Substitutions in a nanobody against an MmcQ/YjbR family protein

The target is a bacterial MmcQ/YjbR family DNA-binding protein.

Target sequence: MDLETIRDFALSFKESSEGFPFDSDTLVFKVAGKMFLLVSLEYNPIKMSLKHLPEKGLDYREQYSSVEGAYHMNKTHWSSVVLDGSIDWETLRSWIQDSHDLVVSSLPKYKQKELRGDA

Starting nanobody (both chains are numbered sequentially): QVQLVESGGGSVQPGGSLRLSCVVSGYISSDYAVGWFRQVPGKGLEWVSGIAWDTEYPYYADSVKGRFTISQDNAKNTVYLQMNSLKPEDTAMYYCAAGNLDYFREGGVDYWGKGTQVTVSS

Structure prediction before any mutation:
């Protein structure tokens, strides 16, 4: 699992973008201006933080030692994942997808339709 | 209208601590940061710290990292700046501010508080 694979997937979403709003070491992915994924590049292995429903966060942290509540973030909805290889890409990709979808669901309905490609 | 009301300023000796509070009223967009700038006597306005309003992700100027901690209490719509190990160089008027996250640390501010004075002297 490498940064380019994460970047490629995160940027595949409609109206997604990347940037460094906080510092030069925290790569942030947004959809329609809202953050759905953060990648902390200063760590080795790198860490990524993503949004989830509260119960999902508890499940992830219980199942995987590489997952913890996001440091200094809203831990109820955000968790950090150490990308140490203990969690396969298909699982991580599904969590990134879920984070994106959760963020989109908070947008006005007209924007949700636009982002999902619905007519 | 958004209002930012600071409190907690005062005088302390070097090595001391202060906690600034900023009570936020009105609607802050989820893509905003709230945080602190300071005006040091004889210098321009300097960004100190910010917190992303939605995610509560904190970030700091290099000059205060490890000494200052920014936090958010959503139940009280309040942002705090805990300032430890204060130095005379930290003497300034501190302003609570809010603006779009992408531009905040570079001075992209839409809302300002009135300021609270912090004085560090022996």
């Amino acid at each position: 699992m490498d940064l380019e694979t994460i970047r490629d997937f995160a940027l595949s979403f409609k109206e997604s973008s990347e940037g460094f709003p906080f510092d030069s070491d925290t790569l942030v992915f947004k959809v329609a201006g809202k953050m759905f994924l953060l990648v902390s590049l200063e760590y080795n292995p790198i860490k990524m933080s993503l949004k989830h429903l509260p119960e999902k966060g508890l499940d992830y942290r219980e199942q995987y030692s590489s997952v913890e509540g996001a440091y200094h973030m809203n831990k109820t909805h955000w968790s950090s994942v150490v990308l140490d290889g203990s969690i396969d890409w298909e699982t991580l990709r599904s969590w990134i997808q879920d984070s994106h979808d959760l963020v989109v669901s908070s947008l006005p309905k007209y924007k949700q339709k636009e982002l999902r490609g619905d007519a | 209208q958004v209002q930012l009301v600071e409190s907690g300023g005062g005088s302390v000796q070097p090595g001391g601590s202060l906690r600034l509070s900023c009570v936020v009223s009105g609607y802050i967009s989820s893509d905003y940061a709230v945080g602190w700038f300071r005006q040091v006597p004889g210098k321009g306005l300097e960004w100190v710290s910010g917190i992303a309003w939605d995610t509560e992700y904190p970030y700091y100027a290099d000059s205060v990292k490890g000494r200052f901690t920014i936090s958010q209490d959503n139940a009280k719509n309040t942002v705090y700046l805990q300032m430890n190990s204060l130095k005379p160089e930290d003497t300034a008027m501190y302003y609570c501010a809010a603006g779009n996250l992408d531009y905040f640390r570079e001075g992209g501010v839409d809302y300002w508080g009135k300021g609270t004075q912090v004085t560090v002297s022996s």

All structures and outcomes here are computed predictions rather than measurements, and real binding may differ.

With the starting nanobody as the reference, what comes of phenylalanine in place of Tyr57 and methionine in place of Arg105? The candidate is a poorer predicted binder, with no reliable placement on the target. Tyr57 hydrogen-bonds to target Thr26, and Arg105 to the backbone of target Phe22. Both substitutions remove polar groups, so either could be responsible.

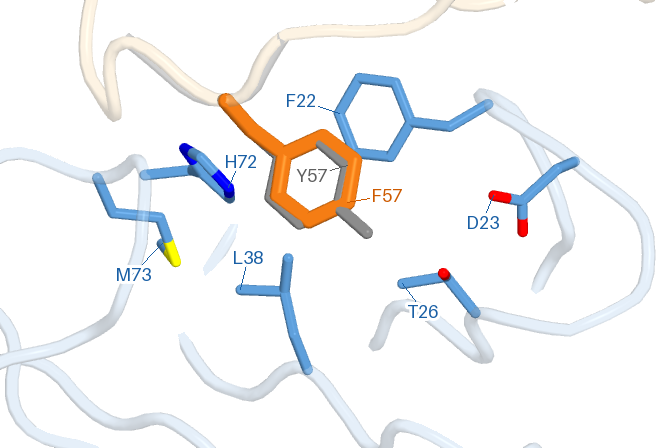
Phenylalanine (new, orange) in place of Tyr57 (old, gray), with target Phe22, Thr26 and Leu38 in blue. The close-ups each come from a single predicted structure, whose polar contacts are dashed; the text follows the consensus of the predictions, so the two can differ.

What about aspartate in place of Ser30 and proline in place of Leu101? Predicted binding is about the same, and the reference stays. Asp30 turns a hydrogen bond with target Lys34 into a salt bridge, while Pro101 keeps target Phe22 but loses Pro21 and Met35. Gains, including a salt bridge from binder Asp54 to target Lys51, may offset the lost packing.

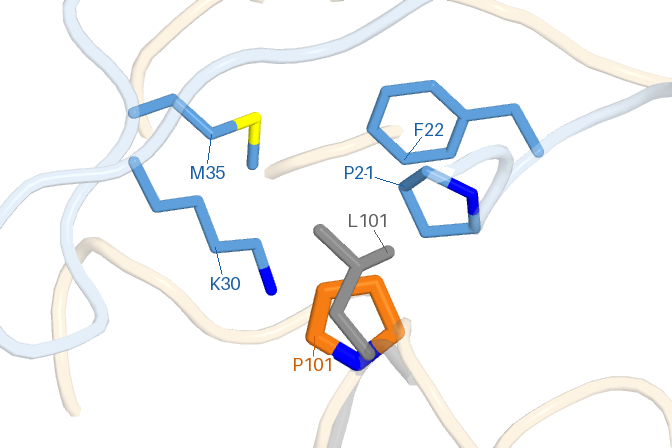
Proline in place of Leu101, with target Pro21, Phe22 and Met35.

How does the nanobody fare with glutamine in place of Ser30 and tyrosine in place of Asp102? It is a poorer predicted binder, and its position is uncertain. Tyrosine lacks the charge for Asp102's salt bridge to target Lys30, and glutamine may disturb Ser30's hydrogen bond to target Lys34.

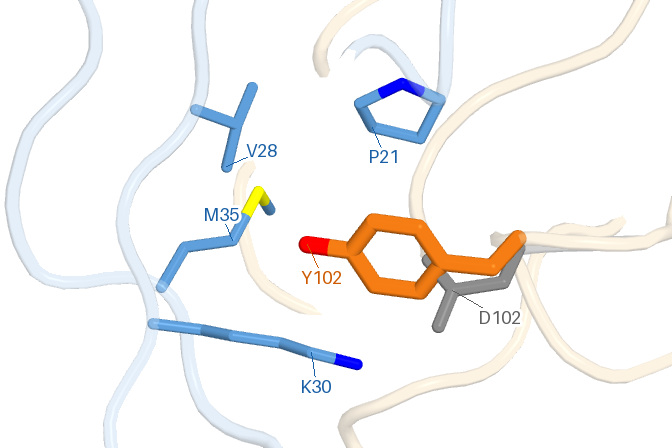
Tyrosine in place of Asp102, with target Pro21 and Lys30.

What does threonine in place of Pro58 do in CDR2? It gives a better predicted binder, which becomes the reference. Proline rests against target His72, whereas threonine forms a backbone-to-backbone hydrogen bond with it. Proline has no backbone NH to donate, which plausibly explains the difference.

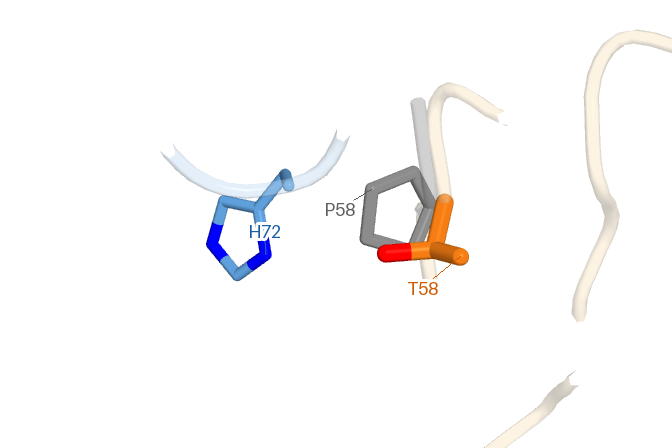
Threonine in place of Pro58, with target His72.

What if CDR3 has aspartate in place of Leu101 and proline in place of Phe104? This is a far poorer predicted binder, without a dependable pose. Aspartate puts charge where leucine meets the target's hydrophobic Phe22 and Met35. Binder Phe104 has no consistent target contact, but proline there could reshape the loop.

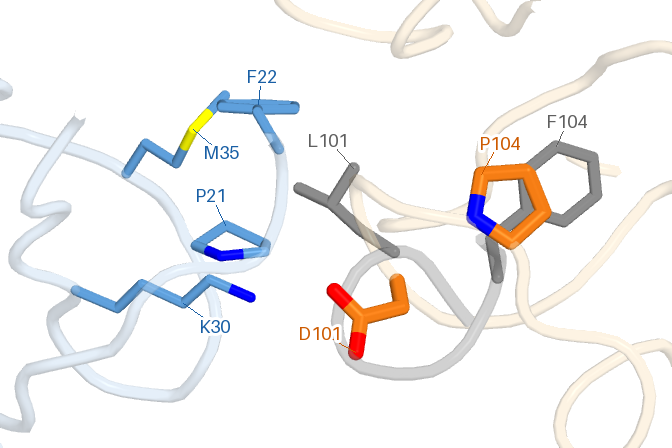
Aspartate in place of Leu101 and proline in place of Phe104, overlaid on the reference pose with target Phe22 and Met35.

And aspartate in place of Tyr57 with glycine in place of Asp102? The result is a much poorer predicted binder that cannot be placed reliably. It gives up both a ring lying against target Phe22, Leu38, His72 and Met73 and the charge that pairs with target Lys30.

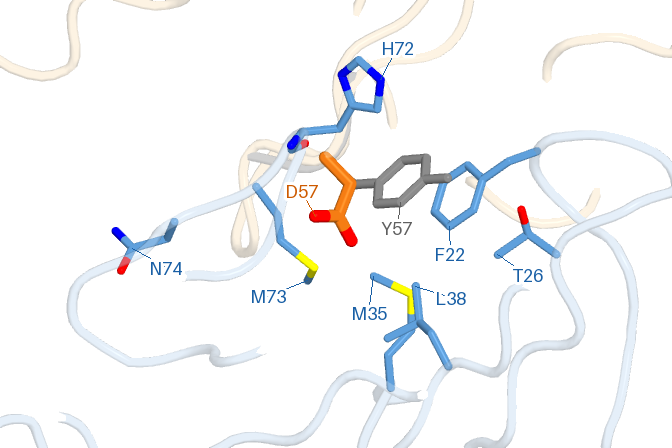
Aspartate in place of Tyr57, overlaid on the reference pose with target Phe22, Leu38 and Met73.

What follows from valine in place of Thr55 and glutamine in place of Glu56? Predicted binding is essentially unchanged, and neither is kept. Valine, shaped like threonine, retains the packing against target Met35, Met73 and Trp78 and the backbone hydrogen bond with Asn74, so the hydroxyl seems dispensable. Binder position 56 only grazes the target either way.

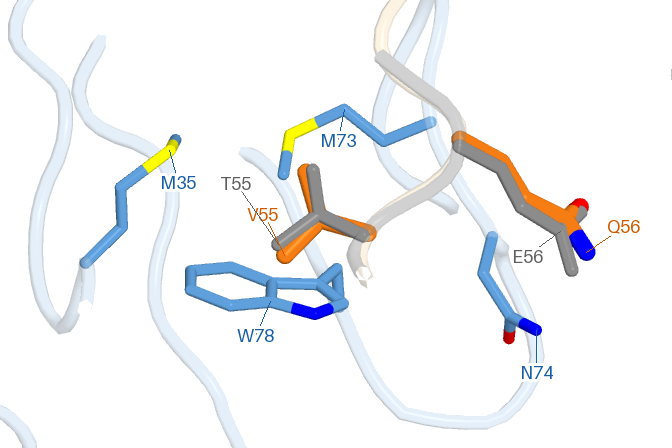
Valine in place of Thr55 and glutamine in place of Glu56, with target Met35, Met73, Asn74 and Trp78.

How does leucine in place of Asp102 perform alone? The candidate is a far poorer predicted binder. The salt bridge to target Lys30 gives way to faint contact with that lysine and Pro21. Leucine branches much like aspartate, so the missing negative charge is the likely cause.

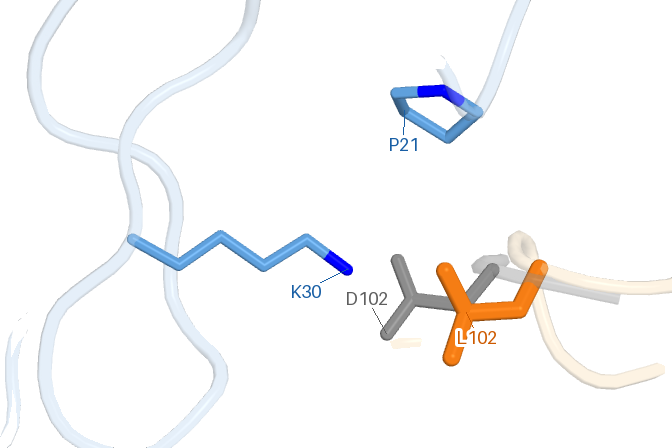
Leucine in place of Asp102, with target Pro21 and Lys30.

What is the effect of isoleucine in place of Tyr57? It makes a much poorer predicted binder, with no settled pose. Hydrophobicity alone appears insufficient: a short, branched side chain probably cannot span target Phe22, Leu38, His72 and Met73 as the flat ring does.

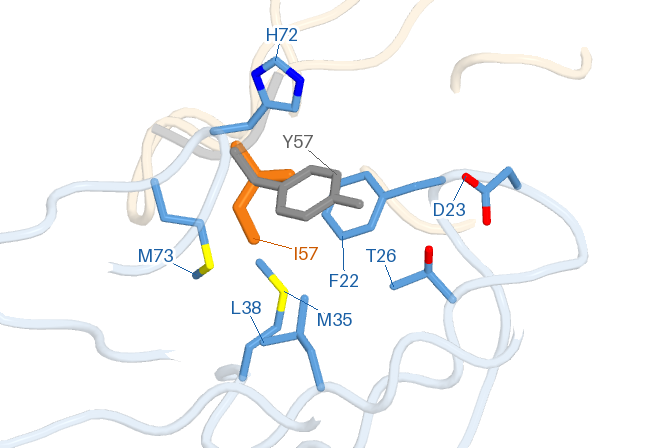
Isoleucine in place of Tyr57, with target Phe22, Leu38, His72 and Met73.

What happens with threonine in place of Glu56? The nanobody is a poorer predicted binder. Glutamate only brushes target His72, Met73 and Asn74, while threonine adds a hydrogen bond to the Asn74 backbone. The contacts do not explain this result.

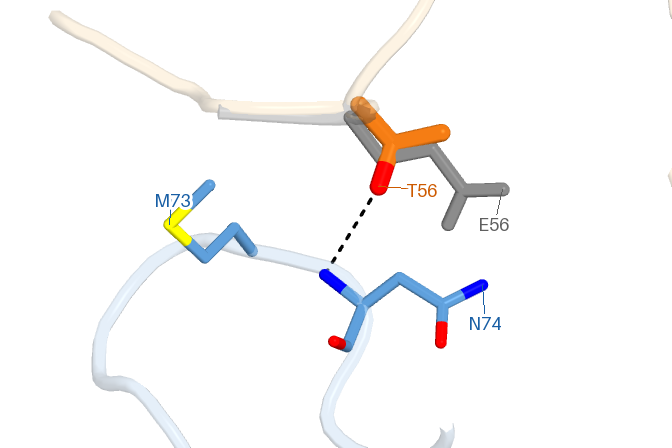
Threonine in place of Glu56, with target Met73 and Asn74.

In CDR1, what comes of tyrosine in place of Asp31? This candidate is a better predicted binder and the new reference. Aspartate hardly reaches target Gly33, whereas tyrosine lies against Gly33 and Lys34 and hydrogen-bonds to the Ala32 backbone. Glycine leaves the backbone exposed, which may suit a flat ring. Binder Glu56 also gains a hydrogen bond to target Asn74.

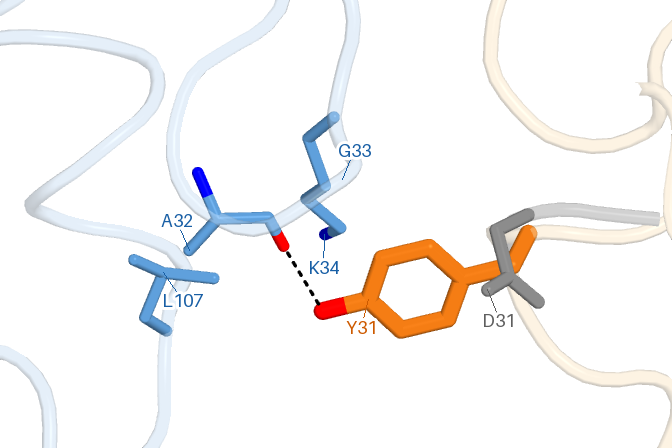
Tyrosine in place of Asp31, with target Ala32, Gly33 and Lys34.

What about glutamine in place of Asp54 and tryptophan in place of Glu56? Together they give a better predicted binder, and both enter the reference. Where aspartate only skims target Lys34, the longer glutamine nestles against Lys34 and Met35 and hydrogen-bonds to the Met35 backbone. Tryptophan keeps glutamate's packing with target Asn74 but loses its hydrogen bond. Neither substitution can be credited separately.

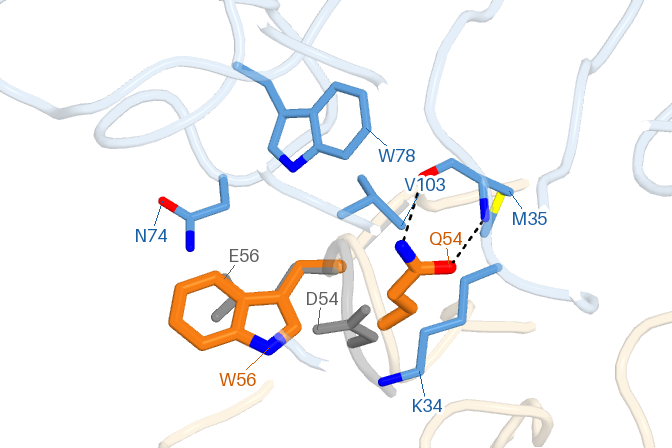
Glutamine in place of Asp54 and tryptophan in place of Glu56, with target Lys34, Met35 and Asn74.

How do valine in place of Tyr31 and asparagine in place of Tyr59 fare? They yield a far poorer predicted binder whose placement is unclear. One lost ring covers target Gly33 and Lys34, and the other meets target Phe22. The smaller replacements may fall short at either site.

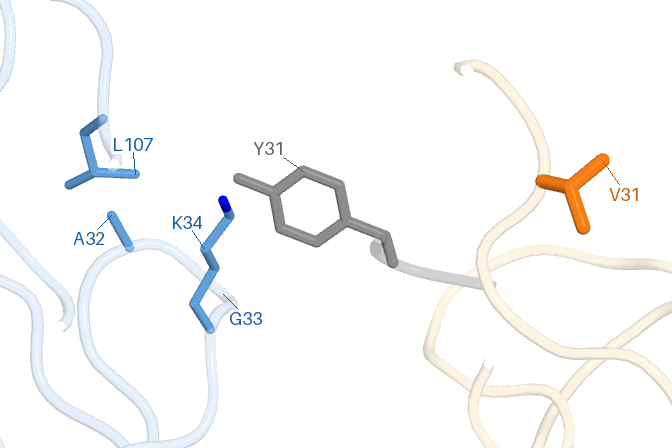
Valine in place of Tyr31, overlaid on the reference pose with target Ala32, Gly33 and Lys34.

What if the binder has phenylalanine in place of Tyr59 and tryptophan in place of Leu101? It is a better predicted binder and takes over as the reference. Phe59 still meets target Phe22. Trp101 keeps leucine's contacts with target Pro21, Phe22 and Met35, extends to Val28, Lys30, Gly33 and Lys34, and hydrogen-bonds to the Gly33 backbone. Binder Thr58 and Arg105 also gain hydrogen bonds, to target His72 and the Pro21 backbone respectively. The large indole plausibly fills this site more fully, though the pairing leaves its share uncertain.

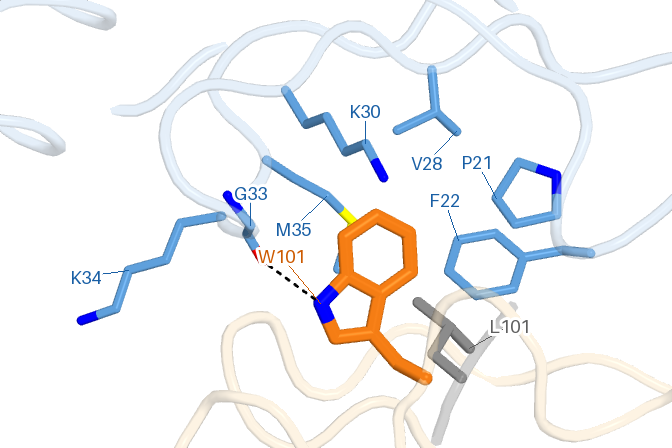
Tryptophan in place of Leu101, with target Phe22, Val28, Gly33 and Met35.

What does glutamine in place of Arg105 do? A much poorer predicted binder results, lacking a trustworthy pose. Arginine hydrogen-bonds to the backbone of target Phe20 and Pro21 and lies along Pro21, Phe22 and Asp23. Shorter and uncharged, glutamine probably cannot reproduce this arrangement.

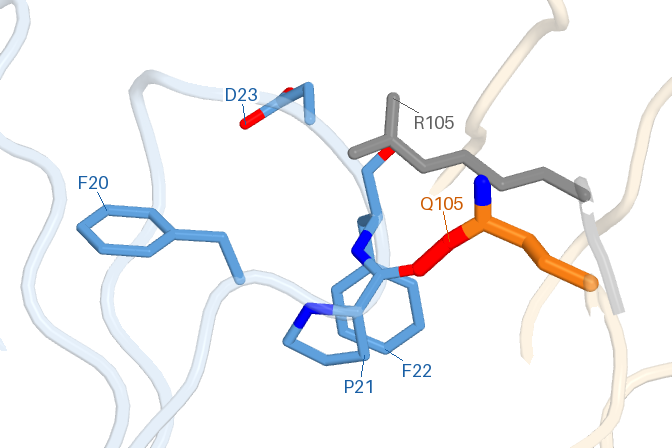
Glutamine in place of Arg105, with target Phe20, Pro21, Phe22 and Asp23.

And glutamine in place of Phe59? The candidate is a far poorer predicted binder and has no well-defined position. Both tyrosine and phenylalanine here sit against target Phe22, suggesting that a flexible, polar amide is a weak stand-in for a ring.

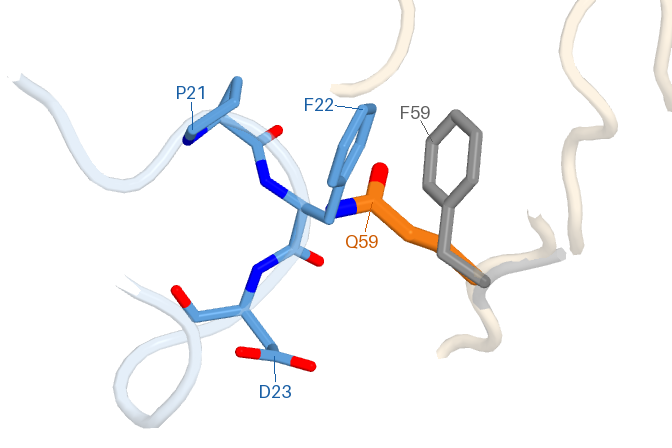
Glutamine in place of Phe59, overlaid on the reference pose with target Phe22.

What follows from aspartate in place of Gln54 and proline in place of Trp101? The pair makes a much poorer predicted binder. Asp54 loses the hydrogen bond to target Met35, and Pro101 retains only target Phe22. Binder Tyr31 also loses its bond to target Ala32. The earlier candidate with Asp54 and Pro101 matched the start, but this reference has more contact to lose.

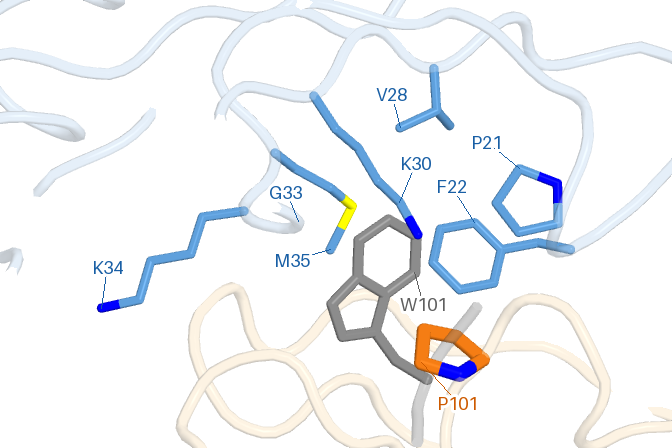
Proline in place of Trp101, with target Phe22, Val28, Gly33 and Met35.

How does histidine in place of Thr58 perform with isoleucine in place of Phe59? This is a far poorer predicted binder, with an unresolved pose. The bulkier histidine may disrupt threonine's hydrogen bonding with target His72, while isoleucine removes the ring beside target Phe22. Their effects cannot be separated.

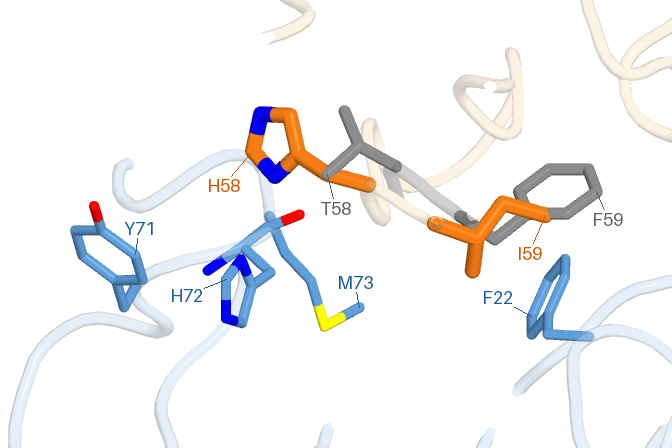
Histidine in place of Thr58 and isoleucine in place of Phe59, with target Phe22 and His72.

Which candidate ranks highest overall? It is the one combining Tyr31, Gln54, Trp56, Thr58, Phe59 and Trp101, a far better predicted binder than the start, with a confidently modelled interface.

Its sequence: QVQLVESGGGSVQPGGSLRLSCVVSGYISSYYAVGWFRQVPGKGLEWVSGIAWQTWYTFYADSVKGRFTISQDNAKNTVYLQMNSLKPEDTAMYYCAAGNWDYFREGGVDYWGKGTQVTVSS

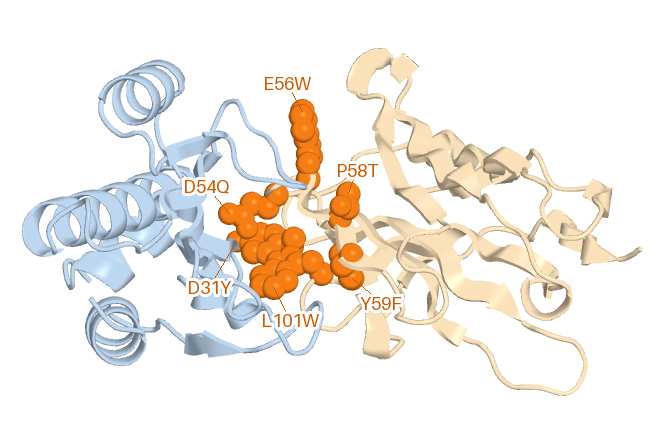
The final complex, with the target pale blue, the binder pale orange and side chains that differ from the start as orange spheres.

What does this target want from a binder? The predictions favor aromatic side chains around target Phe22: tyrosine at binder position 57, phenylalanine or tyrosine at 59, and tryptophan at 101, reaching to target Val28 and Met35. They also favor aspartate at 102 to pair with target Lys30, and threonine or valine at 55 against target Met35, Met73 and Trp78. Hydrogen bonds to the target's backbone recur, supplied by binder residues including Tyr31, Gln54, Thr58 and Arg105, although the support for Gln54, Trp56 and Trp101 comes only from paired substitutions. The predictions argue against losing the rings at 57 and 59, removing the charge at 102, or using glutamine at 105 or threonine at 56. With less certainty, they also disfavor aspartate at 101 or giving up its tryptophan for proline.